The target is a RelE/ParE family toxin from a type II toxin-antitoxin system of Bacteroidota. The site spans a helical face, the neighbouring strands and loops, and the N-terminus.

Target sequence: MAYKVVITDSAERELKRLPAKMQDRIFEKIENLAEEPKPPGHKKLKNYTLRGIDADDYFRIRVGDYRVIYSIENEQITIFILKIAHRKDVY

Starting antibody Fv: VH: EVQLVQSGAEVKKPGESLKISCKGSGYLFTIYFIGWVRQMPGKGLEWMGYISARGGKTRYSEKFKVQVTISADKSISTAYLQWSSLKASDTAMYYCARTAAFLPDFLYYTVWGQGTLVTVSS VL: DIVMTQTPLSLSVTPGQPASISCRSSQSLVKNNANTYLHWYLQKPGQSPQLLIYEVSNRFSGVPDRFSGSGSGTDFTLKISRVEAEDVGVYYCMQSLGATATFGQGTKVEIK

All structures here are predicted, and every verdict on binding is computed from them rather than measured. Antibody residues are marked HC (heavy chain) or LC (light chain) and numbered sequentially along each chain; unmarked residues belong to the target. The parent is the best design so far, and it stays in place unless a mutant beats it.

## Mutant 1

Do HC p.Arg54Phe and HC p.Leu103Ile give the target a stronger partner than the starting design?

Yes, a stronger predicted partner, which becomes the parent. In CDR-H2, HC Phe54 gives up arginine's salt bridges to Asp24 and Glu31 and lies against Asp24 and Phe27. In CDR-H3, HC Ile103 packs against Val5 and Ala34, which leucine only grazes. Better packing may outweigh the lost charge pairs, though neither edit can be credited alone.

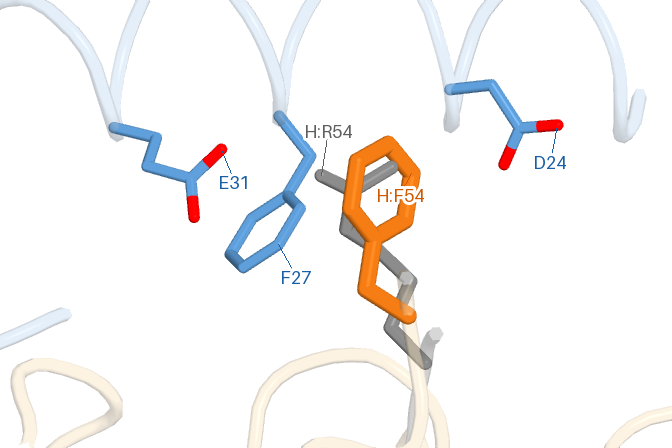
HC p.Arg54Phe is shown with the old side chain gray, the new one orange, and target residues Asp24, Phe27 and Glu31 blue. Throughout, dashed lines are the polar contacts of just the one model drawn; the text counts only contacts that most of the models share.

## Mutant 2

Any binding penalty from HC p.Gly26Lys and HC p.Leu28Ser?

Yes, a large predicted penalty. In the parent's CDR-H1, HC Gly26 brushes Lys16, while HC Leu28 rests against Glu12, Leu15 and Lys16. The mutant cannot be placed reliably, so its contacts are unknown. Losing leucine's nonpolar bulk is a plausible cause.

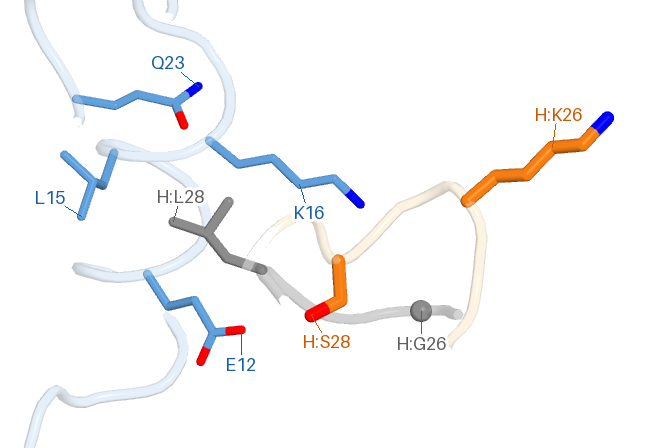
HC p.Leu28Ser and HC p.Gly26Lys are laid onto the parent's pose beside Glu12, Leu15 and Lys16.

## Mutant 3

Assume HC p.Thr30Ala and HC p.Tyr32Phe are introduced. Is binding predicted to drop?

Yes, it is predicted to drop. HC position 30 skims Phe27 with either side chain. HC Phe32 still leans on Glu12 but lacks tyrosine's hydrogen bond to it, and HC Leu28 loses Lys16. The missing hydroxyl seems the likelier cost.

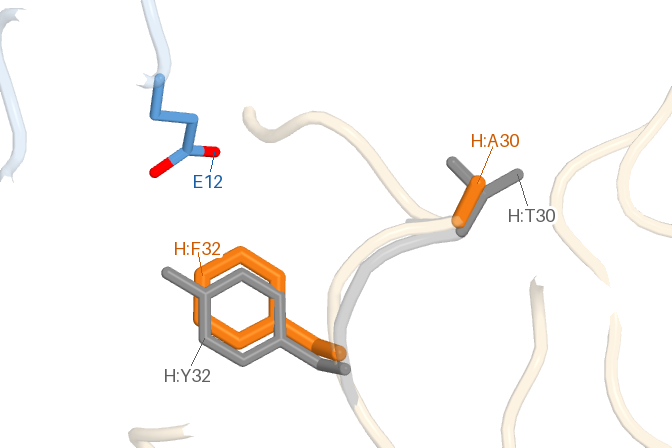
HC p.Tyr32Phe and HC p.Thr30Ala are shown with Glu12.

## Mutant 4

Does HC p.Ser52Arg give the target a stronger partner than the parent?

Yes, a far stronger one in the prediction, and the edit is carried forward. Serine makes no lasting contact, whereas HC Arg52 reaches from CDR-H2 to lie against Phe27 and form a salt bridge with Glu31. HC Lys57 now pairs with Glu31 too. A long, positive side chain appears well suited to an aromatic ring beside an acid.

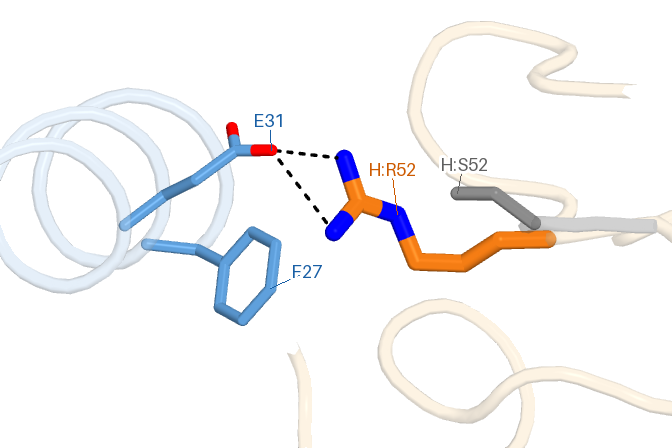
HC p.Ser52Arg is shown with Phe27 and Glu31.

## Mutant 5

Any binding penalty from LC p.Lys31Tyr?

Yes, a penalty is predicted. This CDR-L1 lysine has no stable contact, and tyrosine only grazes Met1 and Ala2. LC Asn35 gains a hydrogen bond to the Gln76 backbone, so the contacts do not explain the decline.

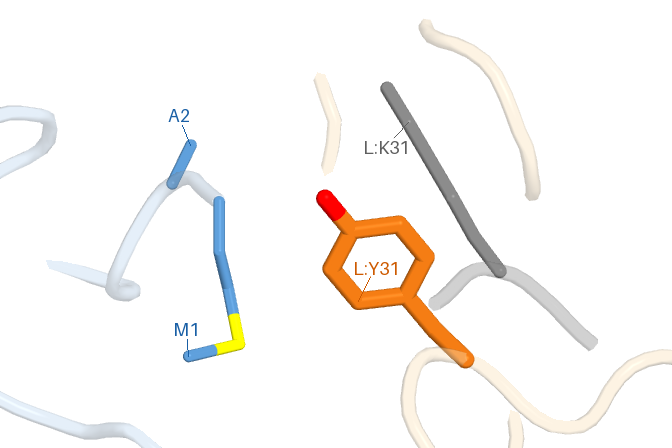
LC p.Lys31Tyr is shown with Met1 and Ala2.

## Mutant 6

Assume HC p.Arg52Thr and HC p.Ala101Arg are introduced. Is binding predicted to drop?

Yes, it is expected to fall. HC Arg101 trades alanine's contact with Lys4 for salt bridges to Asp9 and Glu12 and a hydrogen bond to the Ile7 backbone, and the pose shifts. Meanwhile HC Thr52 holds neither Phe27 nor Glu31, HC Lys57 loses its salt bridge, and HC Phe102 leaves Ile7 and Phe27. These losses apparently outweigh the gains.

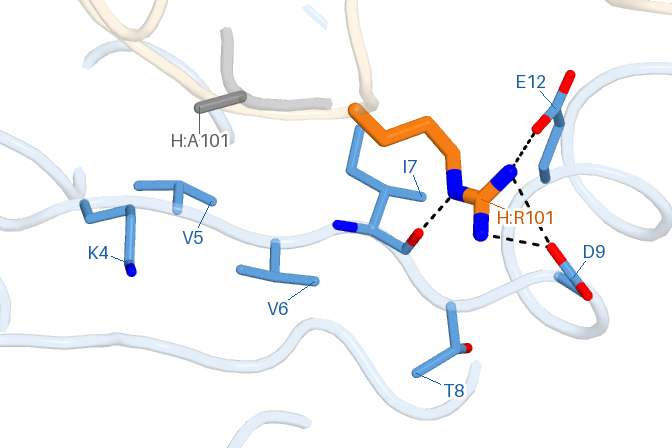
HC p.Ala101Arg is shown with Lys4, Ile7, Asp9 and Glu12.

## Mutant 7

Do HC p.Phe102Leu and LC p.Asn35His make a stronger partner for the target?

Yes, a stronger one as modelled, and it becomes the parent. HC Leu102 gives up Val6 and Ile30 but keeps the backbone hydrogen bond with Val5 and the packing against Val5, Ile7 and Phe27. Where asparagine makes only glancing contacts, LC His35 sits against Lys4 and Ile77 and hydrogen-bonds to the backbones of Gln76 and Ile77. That may explain the gain, although the edits are not separated.

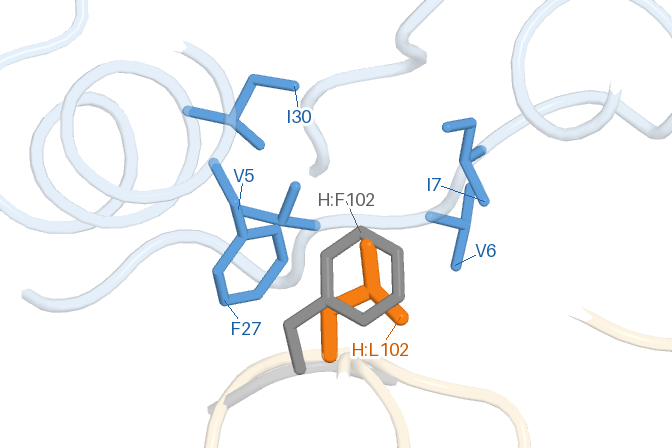
HC p.Phe102Leu is shown with Val5, Val6, Ile7, Phe27 and Ile30.

## Mutant 8

Any binding penalty from HC p.Ile31Asn and HC p.Phe54Met?

Yes, a heavy computed penalty. Both parent residues lie against Phe27, and HC Phe54 also meets Asp24 and Glu28. No trustworthy pose emerges for the mutant, so it is only an inference that a polar amide and a flexible methionine cover this patch poorly.

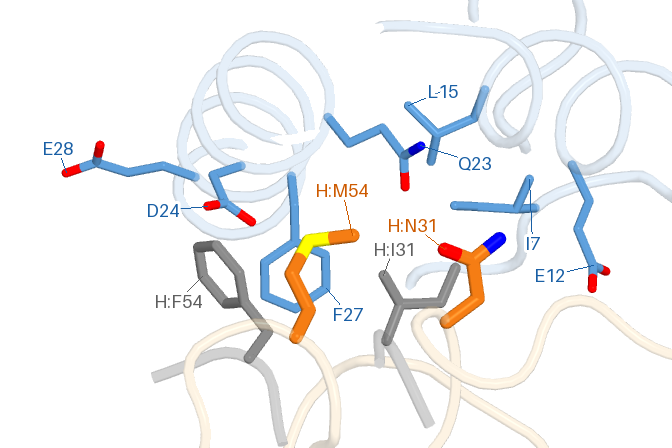
HC p.Phe54Met and HC p.Ile31Asn are shown with Asp24, Phe27 and Glu28.

## Mutant 9

Suppose HC p.Arg52Ser and LC p.Ala34Gly are introduced. Is binding predicted to drop?

Yes, it is predicted to drop sharply. HC Ser52 loses Phe27 and Glu31, and the HC Lys57 salt bridge disappears too. LC Gly34 loses alanine's faint touch on Ile77. Reversing the edit of mutant 4 could account for much of this, though glycine may contribute.

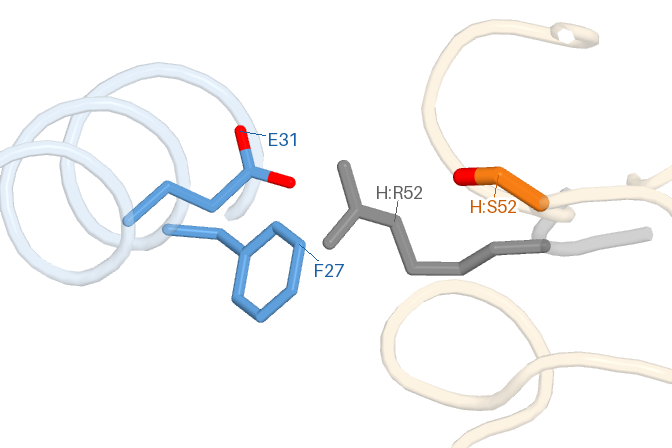
HC p.Arg52Ser is shown with Phe27 and Glu31.

## Mutant 10

Do HC p.Ile31Phe and HC p.Phe106Trp give the target a stronger partner?

No, a weaker predicted one. HC Phe31 keeps Phe27 and adds Gln23, but in CDR-H3, HC Trp106 loses Tyr3 and retains only Lys4. HC Lys57 also parts from Glu31, and LC His35 from Lys4. The larger side chains may disturb the surrounding fit.

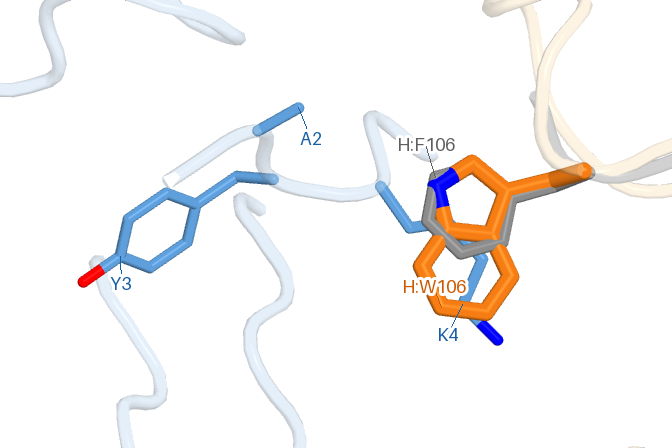
HC p.Phe106Trp is shown with Ala2, Tyr3 and Lys4.

## Mutant 11

Any binding penalty from HC p.Phe54His?

None is predicted, and no bonus either, so the parent stays. HC His54 still lies against Asp24 and Phe27, and exchanges the Glu28 contact for a hydrogen bond to Asp24. Either flat ring seems to serve here.

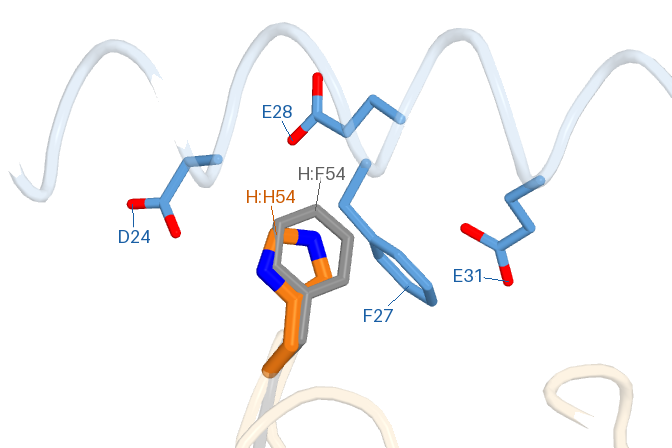
HC p.Phe54His is shown with Asp24, Phe27, Glu28 and Glu31.

## Mutant 12

Assume LC p.Lys31Tyr and LC p.Tyr37Gln are introduced. Is binding predicted to drop?

No, it is predicted to rise, and both edits are kept. Unlike lysine, LC Tyr31 rests on Met1 and hydrogen-bonds to the Ala2 backbone. HC Phe106 gains Ala2 and LC Ala34 gains Gln76, though LC His35 loses its packing against Ile77.

LC position 37 has no lasting target contact before or after. Since the same tyrosine edit fares worse in mutant 5, its value seems to depend on its surroundings: LC Gln37, the edits from mutant 7, or both.

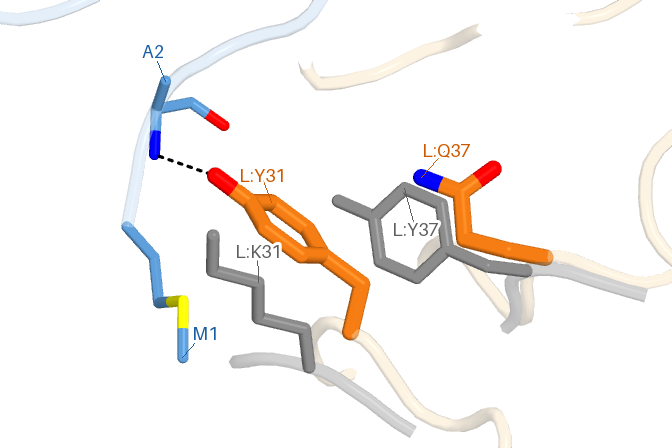
LC p.Lys31Tyr and LC p.Tyr37Gln are shown with Met1 and Ala2.

## Mutant 13

Do HC p.Leu102Phe and HC p.Phe106Gln make a stronger partner than the parent?

No, a weaker one as modelled. HC Phe102 keeps leucine's packing but lacks the backbone bond to Val5, although phenylalanine makes that bond in an earlier parent. HC Gln106 keeps Lys4 and hydrogen-bonds to the Ala2 backbone, but no longer packs against Ala2 or Tyr3. A polar contact may be a poor substitute for that ring.

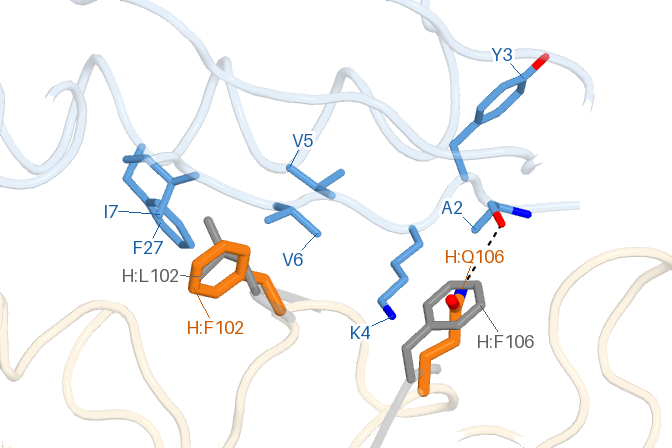
HC p.Leu102Phe and HC p.Phe106Gln are shown with Ala2 through Ile7 and Phe27.

## Mutant 14

Any binding penalty from HC p.Arg52Lys and LC p.Ala34Gly?

Yes, a large one is predicted. HC Lys52 preserves both the Phe27 contact and the Glu31 salt bridge. LC Gly34, however, loses Gln76 and Ile77, while LC Tyr31 lets go of Met1 and Ala2. Glycine may loosen CDR-L1, though lysine could also be an imperfect stand-in for arginine.

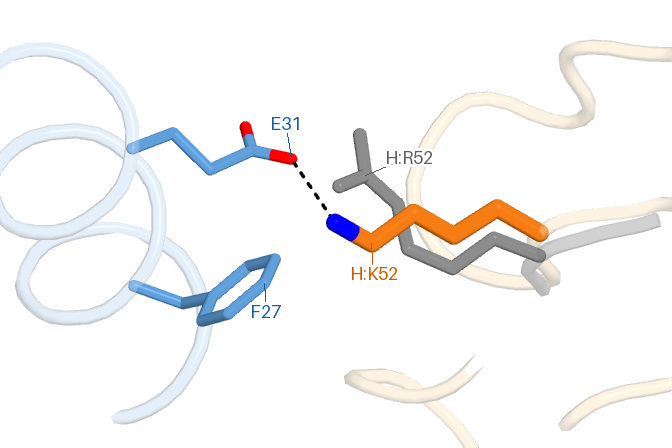
HC p.Arg52Lys is shown with Phe27 and Glu31.

## Mutant 15

Suppose HC p.Tyr32Gly and LC p.Asn33Arg are introduced. Is binding predicted to drop?

Yes, it is expected to fall. Where asparagine only brushes Ile77, LC Arg33 packs against it and hydrogen-bonds to the Asn74 and Glu75 backbones. But HC Gly32 loses Glu12, HC Arg52 leaves Phe27, and HC Leu102 loses its backbone bond to Val5. The heavy-chain losses probably dominate.

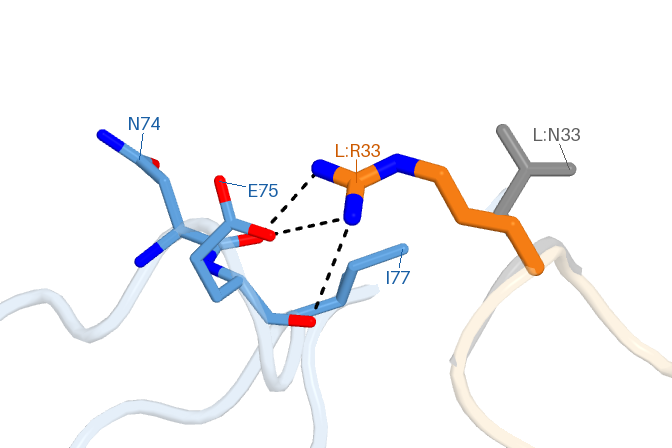
LC p.Asn33Arg is shown with Asn74, Glu75 and Ile77.

## Mutant 16

Do LC p.Ala34Tyr and LC p.Glu55Gln give the target a stronger partner?

No, an equivalent one in the prediction, so neither edit is kept. LC Tyr34 adds Glu75 to alanine's contacts with Gln76 and Ile77. In CDR-L2, LC Gln55 replaces the salt bridge to Lys4 with a hydrogen bond. A gain and a loss may cancel, or both may matter little.

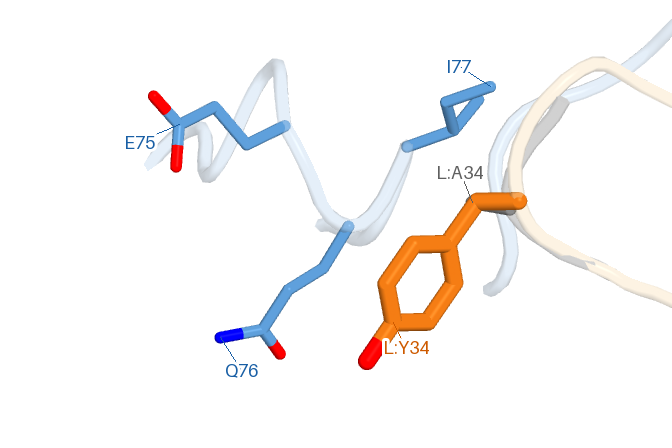
LC p.Ala34Tyr is shown with Glu75, Gln76 and Ile77.

## Mutant 17

Any binding penalty from HC p.Ile31Met and HC p.Tyr32Asn?

Yes, a large computed penalty. HC Met31 extends beyond Phe27 to Ile7, Glu12 and Leu15. Yet HC Asn32 loses tyrosine's hydrogen bond and packing with Glu12, and HC Leu102 stops packing against Val5. Asparagine is probably too short to do tyrosine's job, although methionine may carry a cost of its own.

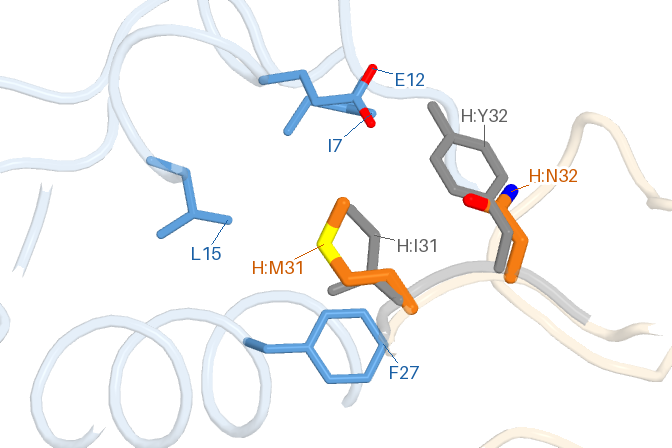
HC p.Ile31Met and HC p.Tyr32Asn are shown with Ile7, Glu12, Leu15 and Phe27.

## Mutant 18

Assume HC p.Phe106Leu and LC p.Asn32Phe are introduced. Is binding predicted to drop?

Yes, it is predicted to drop. HC Leu106 keeps Lys4 but loses Ala2 and Tyr3. LC Phe32 trades Ile77 for Met1 and Ala2, perhaps competing with LC Tyr31, which loses Met1. The backbone bond between HC Leu102 and Val5 also disappears. Either edit could be responsible.

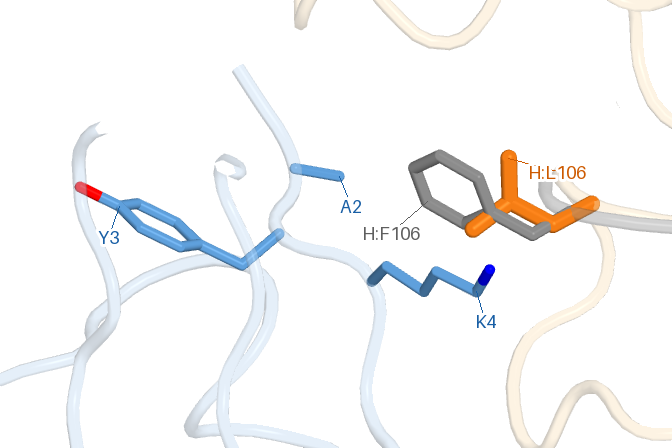
HC p.Phe106Leu is shown with Ala2, Tyr3 and Lys4.

## What the target wants

Mutant 12 is the best design overall, with far better predicted binding than the start. It carries HC p.Ser52Arg, HC p.Arg54Phe, HC p.Phe102Leu, HC p.Leu103Ile, LC p.Lys31Tyr, LC p.Asn35His and LC p.Tyr37Gln, and its interface is modelled with confidence.

Final sequence: VH: EVQLVQSGAEVKKPGESLKISCKGSGYLFTIYFIGWVRQMPGKGLEWMGYIRAFGGKTRYSEKFKVQVTISADKSISTAYLQWSSLKASDTAMYYCARTAALIPDFLYYTVWGQGTLVTVSS VL: DIVMTQTPLSLSVTPGQPASISCRSSQSLVYNNAHTQLHWYLQKPGQSPQLLIYEVSNRFSGVPDRFSGSGSGTDFTLKISRVEAEDVGVYYCMQSLGATATFGQGTKVEIK

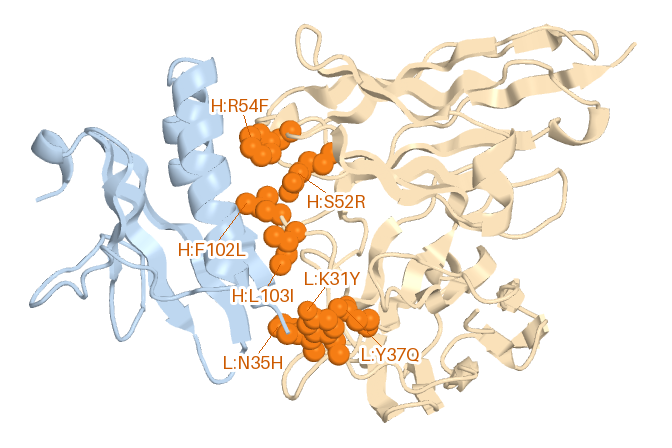
The final complex has the target in pale blue, the antibody in pale orange, and side chains that differ from the start as orange spheres.

On the helical face, the predictions most clearly favor HC Arg52, whose length and charge serve Phe27 and Glu31 together. They also favor nonpolar HC Ile31 and a flat ring at HC position 54 around Phe27, with HC Leu28 and hydrogen-bonding HC Tyr32 at Glu12.

Along the N-terminal strand and beside it, the favored side chains are hydrophobic: HC Leu102 at Val5 and Ile7, HC Ile103 at Ala34, and HC Phe106 across Ala2 to Lys4. HC Tyr108 and LC Glu55 give Lys4 polar partners. In CDR-L1, the predictions favor LC His35 bonding to the backbone of Gln76 and Ile77, and a side chain at LC position 34 to rest against them. LC Tyr31 is favored only in its later setting, which includes LC Gln37.

The predictions argue against short side chains at HC positions 28, 32 and 52, removing the HC Tyr32 hydroxyl, replacing HC Phe106, and glycine at LC position 34, though most of these warnings rest on paired edits. They generally favor adding contacts while keeping those at Glu12, Phe27 and the N-terminal strand intact.